# Mutating an antibody against a helix-turn-helix protein

Target, a helix-turn-helix domain-containing protein from Bacilli: MTVNVPIEFNQEIIEELVQLTKQRIEEEESKQSKAKELPPYPTRKQLKQQLKIGDTRLNNWIDHGLKVIPFGKETRFDREDVKQFLDSLKI

Starting antibody Fv: VH: QVQLVQSGAEVKKPGSSVKVSCKASGGTSNNIIISWVRQAPGQGLEYLGWIFPSNDVTKYNEKFKGRVTITADKSTSTAYMELSSLRSEDTAVYYCARGVLDFYGPTILQYWGQGTMVTVSS VL: DVVMTQSPLSLPVTLGQPASISCRSSQSLLDDEGNSYLYWFQQRPGQSPRRLIYKASTRDSGVPDRFSGSGSGTDFTLKISRVEAEDVGVYYCMQGYENPYTFGQGTKLEIK

Co-folded model of the target and the binder:
Amino acid sequence: MTVNVPIEFNQEIIEELVQLTKQRIEEEESKQSKAKELPPYPTRKQLKQQLKIGDTRLNNWIDHGLKVIPFGKETRFDREDVKQFLDSLKI
Amino acid sequence: QVQLVQSGAEVKKPGSSVKVSCKASGGTSNNIIISWVRQAPGQGLEYLGWIFPSNDVTKYNEKFKGRVTITADKSTSTAYMELSSLRSEDTAVYYCARGVLDFYGPTILQYWGQGTMVTVSS
Amino acid sequence: DVVMTQSPLSLPVTLGQPASISCRSSQSLLDDEGNSYLYWFQQRPGQSPRRLIYKASTRDSGVPDRFSGSGSGTDFTLKISRVEAEDVGVYYCMQGYENPYTFGQGTKLEIK
């Protein structure tokens, strides 16, 4: 079954990520985290899964200034950089 | 309504530089992308590069490696394209065009300026 | 660079008749979300280009519905269901998938 998820702006997912990131800062003072929260330094796969995006869109964000962390043979992201970048897309 | 107004026509000698301006008005977004495209007389369109003024990230067509510089001044809503070491084959109309970067990716080349003729001759 | 090849390069059309322009890319423009990064532009004589279609098939606001885009991956088509006098000009396809973005050679549409 091919799922044509309308590209519903990803606003719901992005807003949830932003909220989870803010809550995570507060929760790091309590030193607890949820199993489904975005980790502090997600991989490409983790970020794609959480945001429900493909490689081309993620690469496009990187091309437009989403910062990356070279991490040996893999790429990691700082979830705060992700939030900051996505905040810059708000009107 | 979105409007892009470019600086006037220029006549330049080989080896010099030209800087074309593109003032954007209307629209309300920090997420705009300004692209530059040129068209030699009687020829097709050739992409030069873009700038994302929100963070000044740029991307260039490598064909123009080292000769093109794209900048932006957010305080005046103006983008600039500078082409150095001019040659006769750089004679063209230079267009700026505006898009936006949204959550679905860039919407590119949506609105176009009026074009700026740059003539390079001895 | 991705090469974009248009055909025909010259397209004389009788007023009121359909027109069709083909565009082929040297590599797939299809991403893993199902989008094809193919754009169509119209340039009327003496004017700046105007975007007609983005992502292969989505018409820009204000573009008449007689214009339609189709195709995916490497083979794309722009159709005008009934050509009007105002449609005279040059039509360009462009890929927005890989830097640098590249245009086809253009198709000059004329009323015969």

The site spans helices and neighbouring loops. Heavy I33, W50, F52, V57 and L101 surround target H64, while CDR-H3 also reaches target N60, L86 and L89. The acidic light D31, D32 and E33 of CDR-L1 meet target G54 through R57. Numbering is sequential along each chain rather than following an antibody scheme.

All structures and outcomes here are computed predictions of how well the interface forms, untested by experiment. Each mutant is made from, and compared with, the working design, meaning the best so far.

## Heavy D102E + heavy F103V

Suppose someone swaps in heavy D102E + heavy F103V. Is that an upgrade for predicted binding? No, a downgrade.

In CDR-H3, heavy F103 rests against target L86 and hydrogen-bonds through its backbone to target R57, while heavy D102 grazes target W61 and L89. The mutant cannot be placed reliably and is dropped. Valine may be too short to replace the ring.

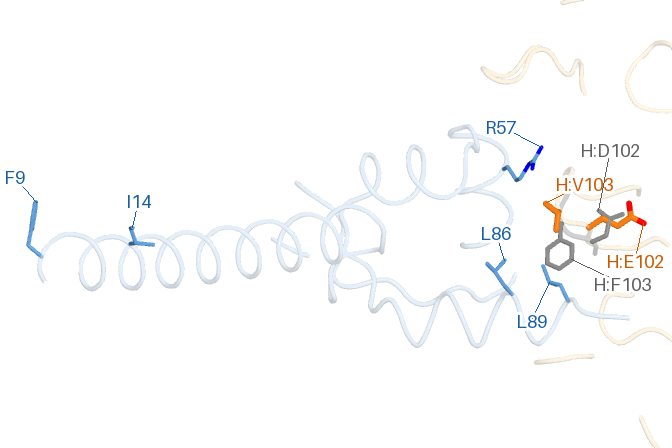
Heavy F103V + heavy D102E near target R57, L86 and L89, with old side chains gray, new ones orange and target residues blue. Each close-up shows one of several predicted models, with close polar atoms joined by dashes; the text goes by what most predictions agree on, which may be fewer bonds.

## Heavy K59R + light N35D

Does heavy K59R + light N35D sacrifice binding strength? No, predicted strength is preserved.

Heavy K59 in CDR-H2 only brushes target D63, whereas arginine forms a salt bridge with it. Light position 35 in CDR-L1 has no lasting contact either way. The new charge pair brings no clear net gain, so the working design stays.

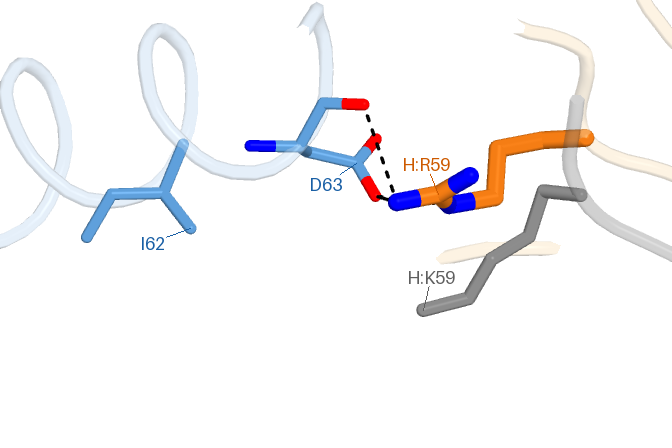
Heavy K59R beside target I62 and D63.

## Heavy L101I + light D32P

Does heavy L101I + light D32P weaken the modelled interaction? Yes, greatly.

Heavy L101 in CDR-H3 lies against target H64 and L89. Light D32 contacts target G54 and D55, hydrogen-bonding to the latter's backbone. The mutant has no dependable pose and is discarded. Isoleucine's earlier branch may fit poorly, or proline may distort CDR-L1.

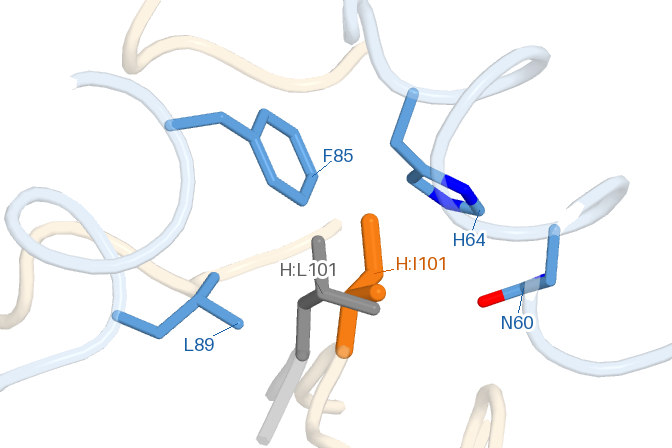
Heavy L101I overlaid on the earlier pose, with target N60, H64, F85 and L89.

## Heavy F52D + heavy V57Y + heavy Y104G

Would heavy F52D + heavy V57Y + heavy Y104G be an upgrade for binding? No, a large predicted downgrade.

Heavy F52 and V57 in CDR-H2 flank target H64, and heavy Y104 in CDR-H3 skims target R57. Trading a ring for a charge while enlarging its neighbour could spoil that enclosure, and glycine could loosen CDR-H3. No trustworthy pose emerges to check this, and none of the mutations is kept.

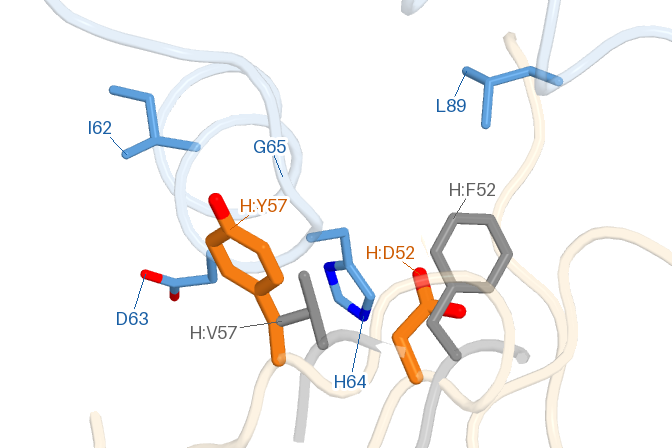
Heavy F52D + heavy V57Y near target D63, H64 and G65.

## Heavy V57Y + heavy Y104D + heavy L109M

Does heavy V57Y + heavy Y104D + heavy L109M sacrifice predicted binding strength? Yes, much of it.

Tyrosine again replaces the compact valine beside target H64, and aspartate replaces the ring near target R57. Heavy L109 in CDR-H3 has no stable contact to lose. Placement is uncertain and the mutant is dropped. This loss and the previous one share heavy V57Y and removal of the heavy Y104 ring, so either could be responsible.

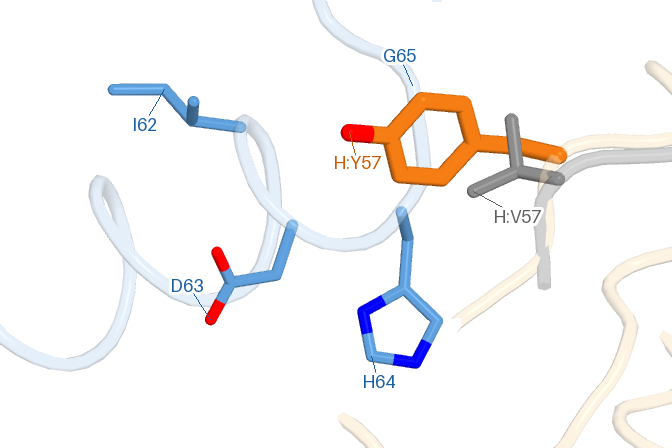
Heavy V57Y with target I62 through G65.

## Heavy D102E + heavy Y104F

Does heavy D102E + heavy Y104F weaken the interaction? No, it is predicted to be essentially unaffected.

Heavy E102 grazes target W61 and L89 just as aspartate does, while heavy F104 settles more fully against target R57. The tyrosine hydroxyl thus seems dispensable, and the tolerated glutamate makes heavy F103V the likelier culprit in the first mutant. The working design is unchanged.

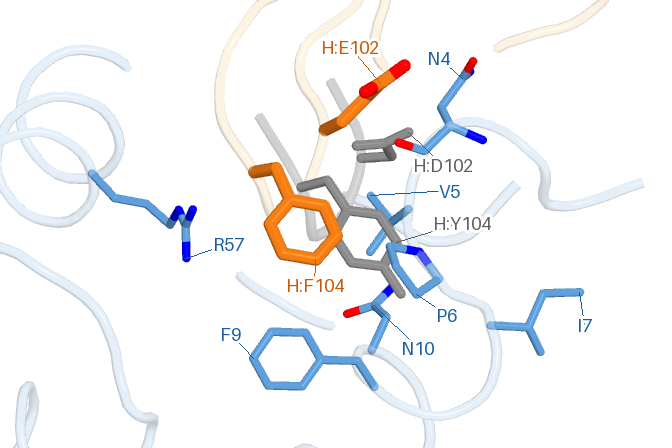
Heavy D102E + heavy Y104F with target F9, N10 and R57.

## Light D31P + light D32E + light Y97D

Suppose light D31P + light D32E + light Y97D goes in. Is that an upgrade? No, a downgrade in predicted binding.

Light D31 lies against target T56, light D32 holds the backbone of target D55, and light Y97 in CDR-L3 brushes target T56. The mutant finds no convincing pose and is set aside. Proline and a longer acid may upset the fit of CDR-L1, even though overall charge is conserved.

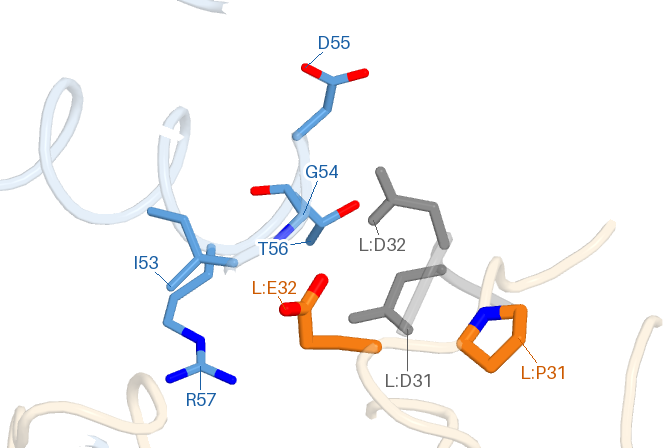
Light D31P + light D32E overlaid on the earlier pose, with target G54 through R57.

## Heavy F103M + light D32N

Does heavy F103M + light D32N sacrifice binding strength? Yes, predicted strength falls sharply.

Flexible methionine replaces the flat ring against target L86. Asparagine removes a negative charge close to target D55, which should ease repulsion, yet the mutant cannot be positioned with confidence and is dropped. Either the ring or the aspartate, or both, may matter more than that repulsion.

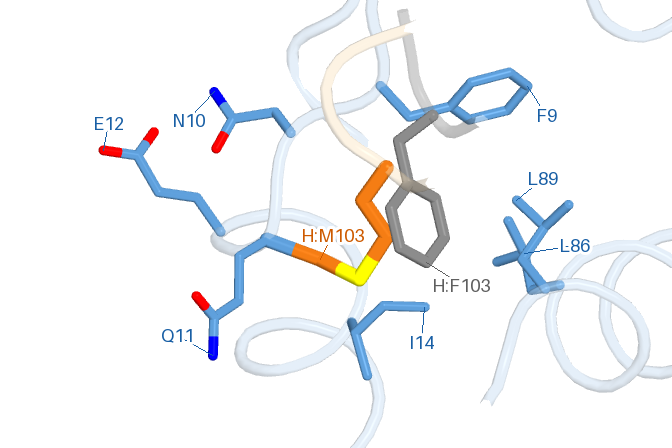
Heavy F103M with target F9, I14, L86 and L89.

## Heavy T107I + light Y37W

Does heavy T107I + light Y37W weaken the interaction? No, the modelled interaction tightens.

Heavy position 107 in CDR-H3 makes no lasting target contact before or after. In CDR-L1, light W37 touches target T56 less than tyrosine does, but light D32 gains a hydrogen bond to the backbone of target T56. The benefit may be indirect, with the bulkier side chains adjusting the loops. Both mutations enter the working design.

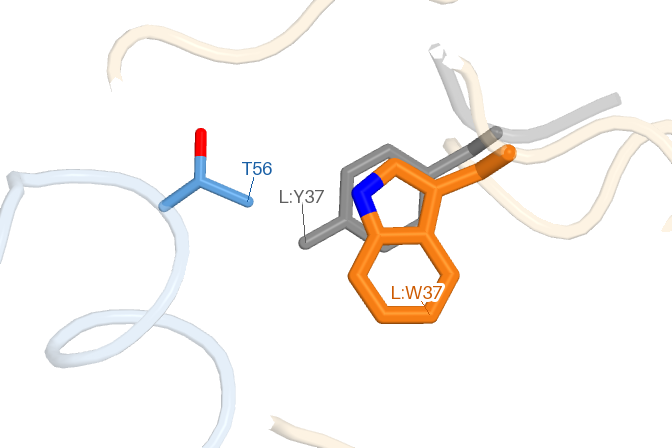
Light Y37W beside target T56.

## Heavy F52H + light E33K

Would swapping in heavy F52H + light E33K upgrade binding? No, the prediction is a steep downgrade.

Light E33 forms a salt bridge with target R57 and a hydrogen bond to the backbone of target G54. Lysine would put a positive charge beside that arginine, while histidine makes the ring against target H64 more polar. Repulsion is a plausible cause, though there is no reliable pose to inspect. Neither mutation is kept.

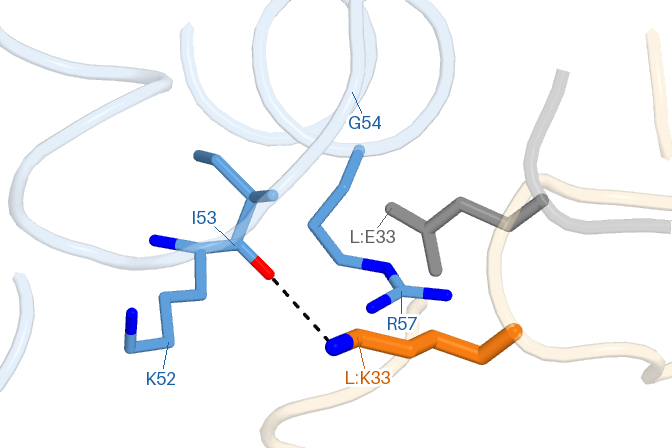
Light E33K near target K52, G54 and R57.

## Heavy K59E + heavy F103W

Does heavy K59E + heavy F103W cost binding strength? Yes, the computed loss is large.

Heavy K59 has no steady contact in the working design, but glutamate there could repel target D63. Tryptophan may be too bulky where heavy F103 meets target L86. The complex is too uncertain to distinguish these ideas, and the working design stands.

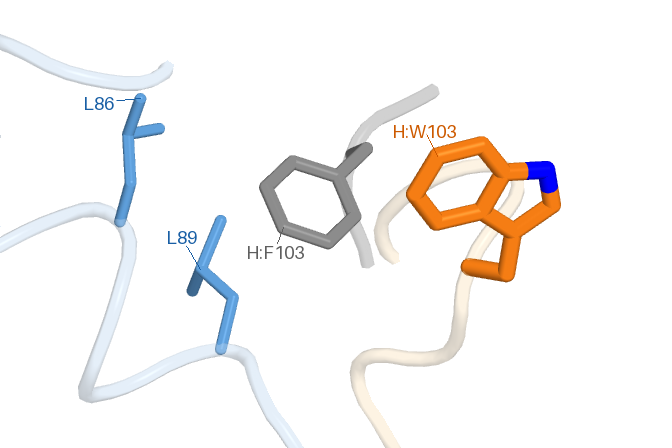
Heavy F103W overlaid on the earlier pose, with target L86 and L89.

## Heavy N31M + heavy W50S

Does heavy N31M + heavy W50S weaken the predicted interaction? Yes, it does.

Heavy N31 in CDR-H1 contacts target L89, and methionine extends this to target S88. In CDR-H2, however, serine loses the contact that heavy W50 makes with target H64, and the pose shifts. Losing the broad ring probably outweighs the added contact. The mutant is dropped.

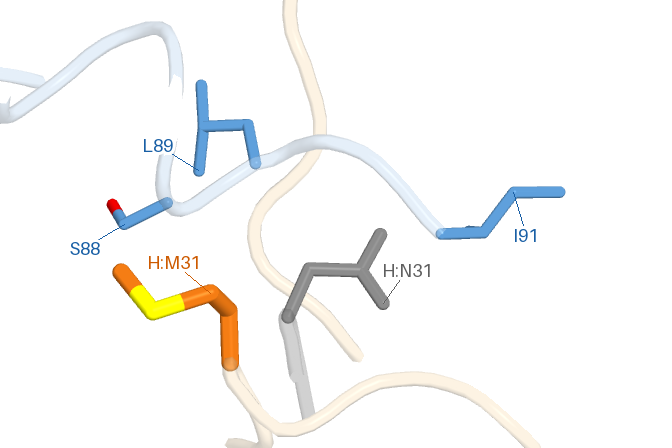
Heavy N31M with target S88, L89 and I91.

## Heavy N55R + heavy F103Y

Suppose someone swaps in heavy N55R + heavy F103Y. Is that an upgrade for predicted binding? Yes, an upgrade.

Heavy N55 in CDR-H2 hydrogen-bonds to the backbone of target H64. The longer arginine bonds to the backbone of target G65 instead, lies against target G65 and F85, and forms a salt bridge with target D81.

Heavy Y103 keeps a ring against target L86 and adds a hydrogen bond to that residue's backbone, presumably through its hydroxyl. It also contacts target L89 and bonds through its own backbone to target W61. Either mutation could drive the gain, and both are carried forward.

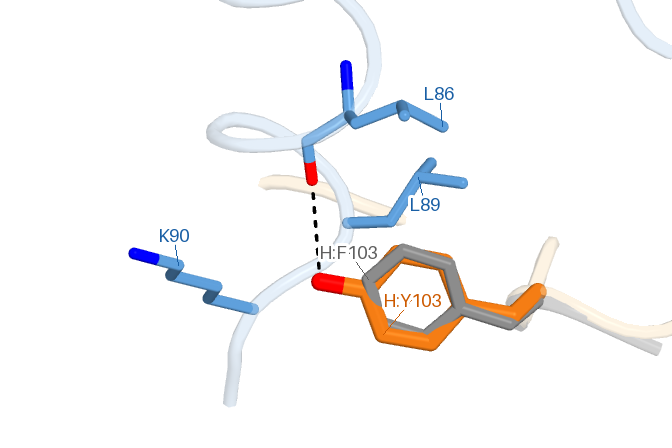
Heavy F103Y near target L86, L89 and K90.

## Heavy R55N + heavy Y103W + light Y97R

Does heavy R55N + heavy Y103W + light Y97R sacrifice binding strength? Yes, predicted strength drops.

Heavy N55 regains the bond to target H64 but gives up target G65, D81 and F85. Heavy W103 contacts target R57, W61 and L86 without tyrosine's hydrogen bonds, and heavy Y104 loses its packing against target R57. Light position 97 only brushes target T56 either way. The lost polar contacts may explain the decline, and the mutant is discarded.

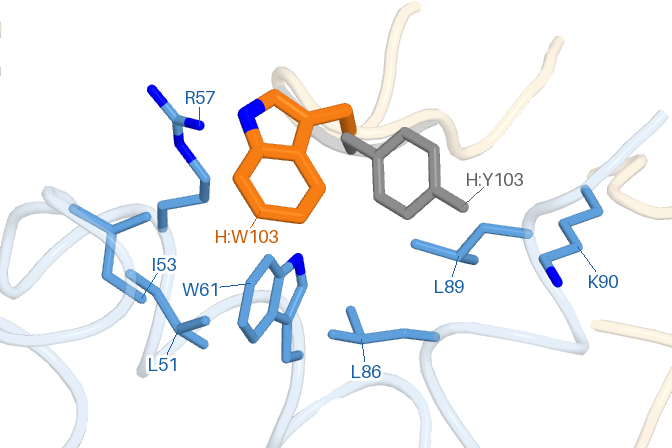
Heavy Y103W among target R57, W61, L86 and L89.

## Heavy W50Y + heavy S54R + light E33R

Does heavy W50Y + heavy S54R + light E33R weaken the modelled interaction? Yes, severely.

The ring against target H64 shrinks, and a long cation replaces heavy S54 in CDR-H2, which grazes target S88. Light E33, the partner of target R57, again turns positive. No credible pose results and nothing is kept. Both reversals at light E33 accompany large losses, suggesting the acid matters, although neither occurs alone.

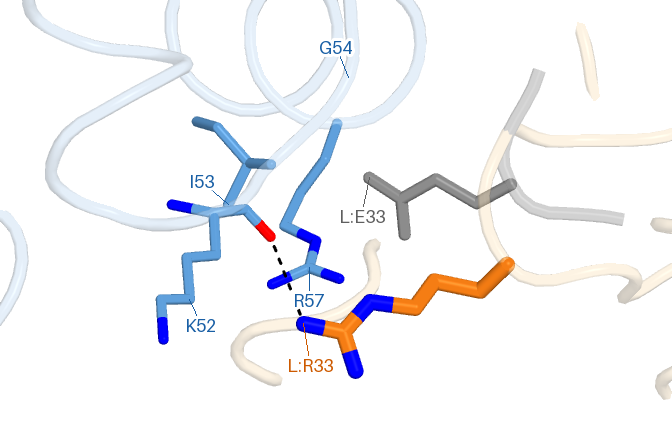
Light E33R near target K52, G54 and R57.

## Heavy I33T + heavy D102E + light D60A

Would heavy I33T + heavy D102E + light D60A be an upgrade for binding? Yes, a predicted upgrade.

In CDR-H1, heavy T33 touches target H64 more lightly than isoleucine. Heavy E102 grazes target L89 and I91 rather than W61 and L89, and light position 60 in CDR-L2 still has no steady contact.

The pose shifts, and heavy K59 gains packing and a salt bridge with target D63. Heavy Y103 now rests against target W61 but loses its hydrogen bonds to target W61 and L86 and its packing with target L89. These mixed changes do not clearly explain the gain. All three mutations are kept.

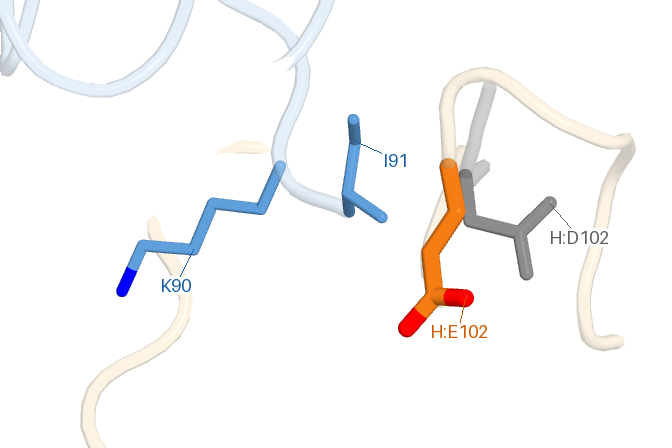
Heavy D102E near target K90 and I91, with the earlier binder overlaid on the new pose.

## Heavy L101T + light D32G

Does heavy L101T + light D32G sacrifice predicted binding strength? Yes, a great deal.

Heavy L101 sits against target H64, F85 and L89, a largely nonpolar patch that probably suits the small, polar threonine poorly. Glycine removes the side chain of light D32, a residue bonded to the backbone of target D55 and T56. The mutant has no reliable placement and is dropped.

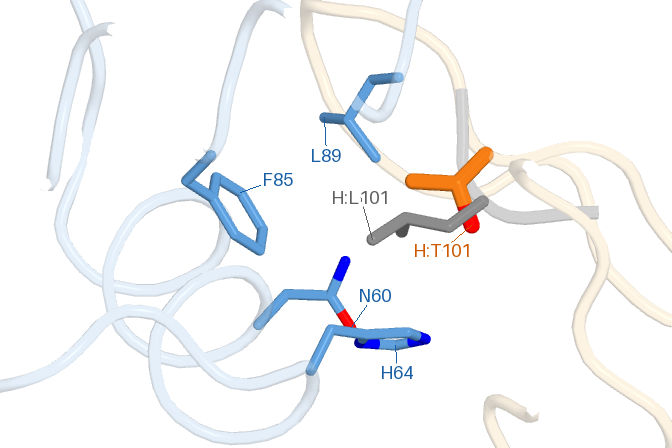
Heavy L101T with target N60, H64, F85 and L89.

## The resulting design and what the target wants

The best design overall: VH: QVQLVQSGAEVKKPGSSVKVSCKASGGTSNNITISWVRQAPGQGLEYLGWIFPSRDVTKYNEKFKGRVTITADKSTSTAYMELSSLRSEDTAVYYCARGVLEYYGPIILQYWGQGTMVTVSS VL: DVVMTQSPLSLPVTLGQPASISCRSSQSLLDDEGNSWLYWFQQRPGQSPRRLIYKASTRASGVPDRFSGSGSGTDFTLKISRVEAEDVGVYYCMQGYENPYTFGQGTKLEIK

It carries heavy I33T + N55R + D102E + F103Y + T107I and light Y37W + D60A. Its predicted binding is far better than the start's, and its interface is modelled with moderate confidence.

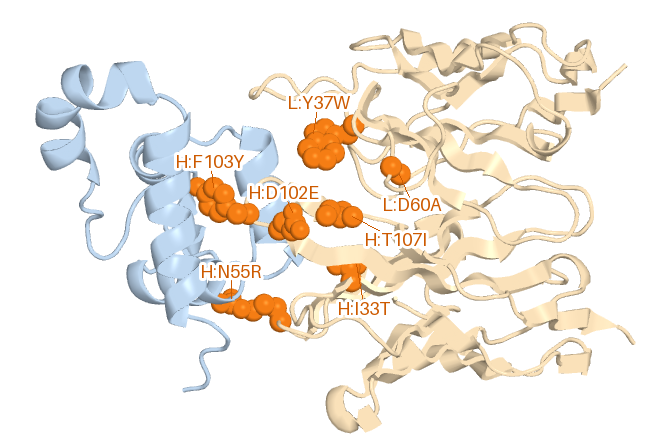
The final complex, with the target pale blue, the binder pale orange and mutated side chains as orange spheres.

The predictions favor enclosing target H64 with aromatic heavy W50 and F52 and aliphatic heavy V57 and L101. At heavy 103, against target W61 and L86, they favor a single aromatic ring, with tyrosine in the best design. Around this core, they favor complementary charges: heavy R55 for target D81, heavy K59 for target D63, and light E33 for target R57. Aspartates at light 31 and 32 fit along target G54 through T56, despite the like charge of target D55.

Because the mutations come in groups, warnings about single positions are inferences. With that limit, the predictions argue against a positive charge at light 33, replacing light D32 or heavy L101, shrinking the rings around target H64, enlarging heavy V57, removing the ring at heavy 104, and placing valine, methionine or tryptophan at heavy 103.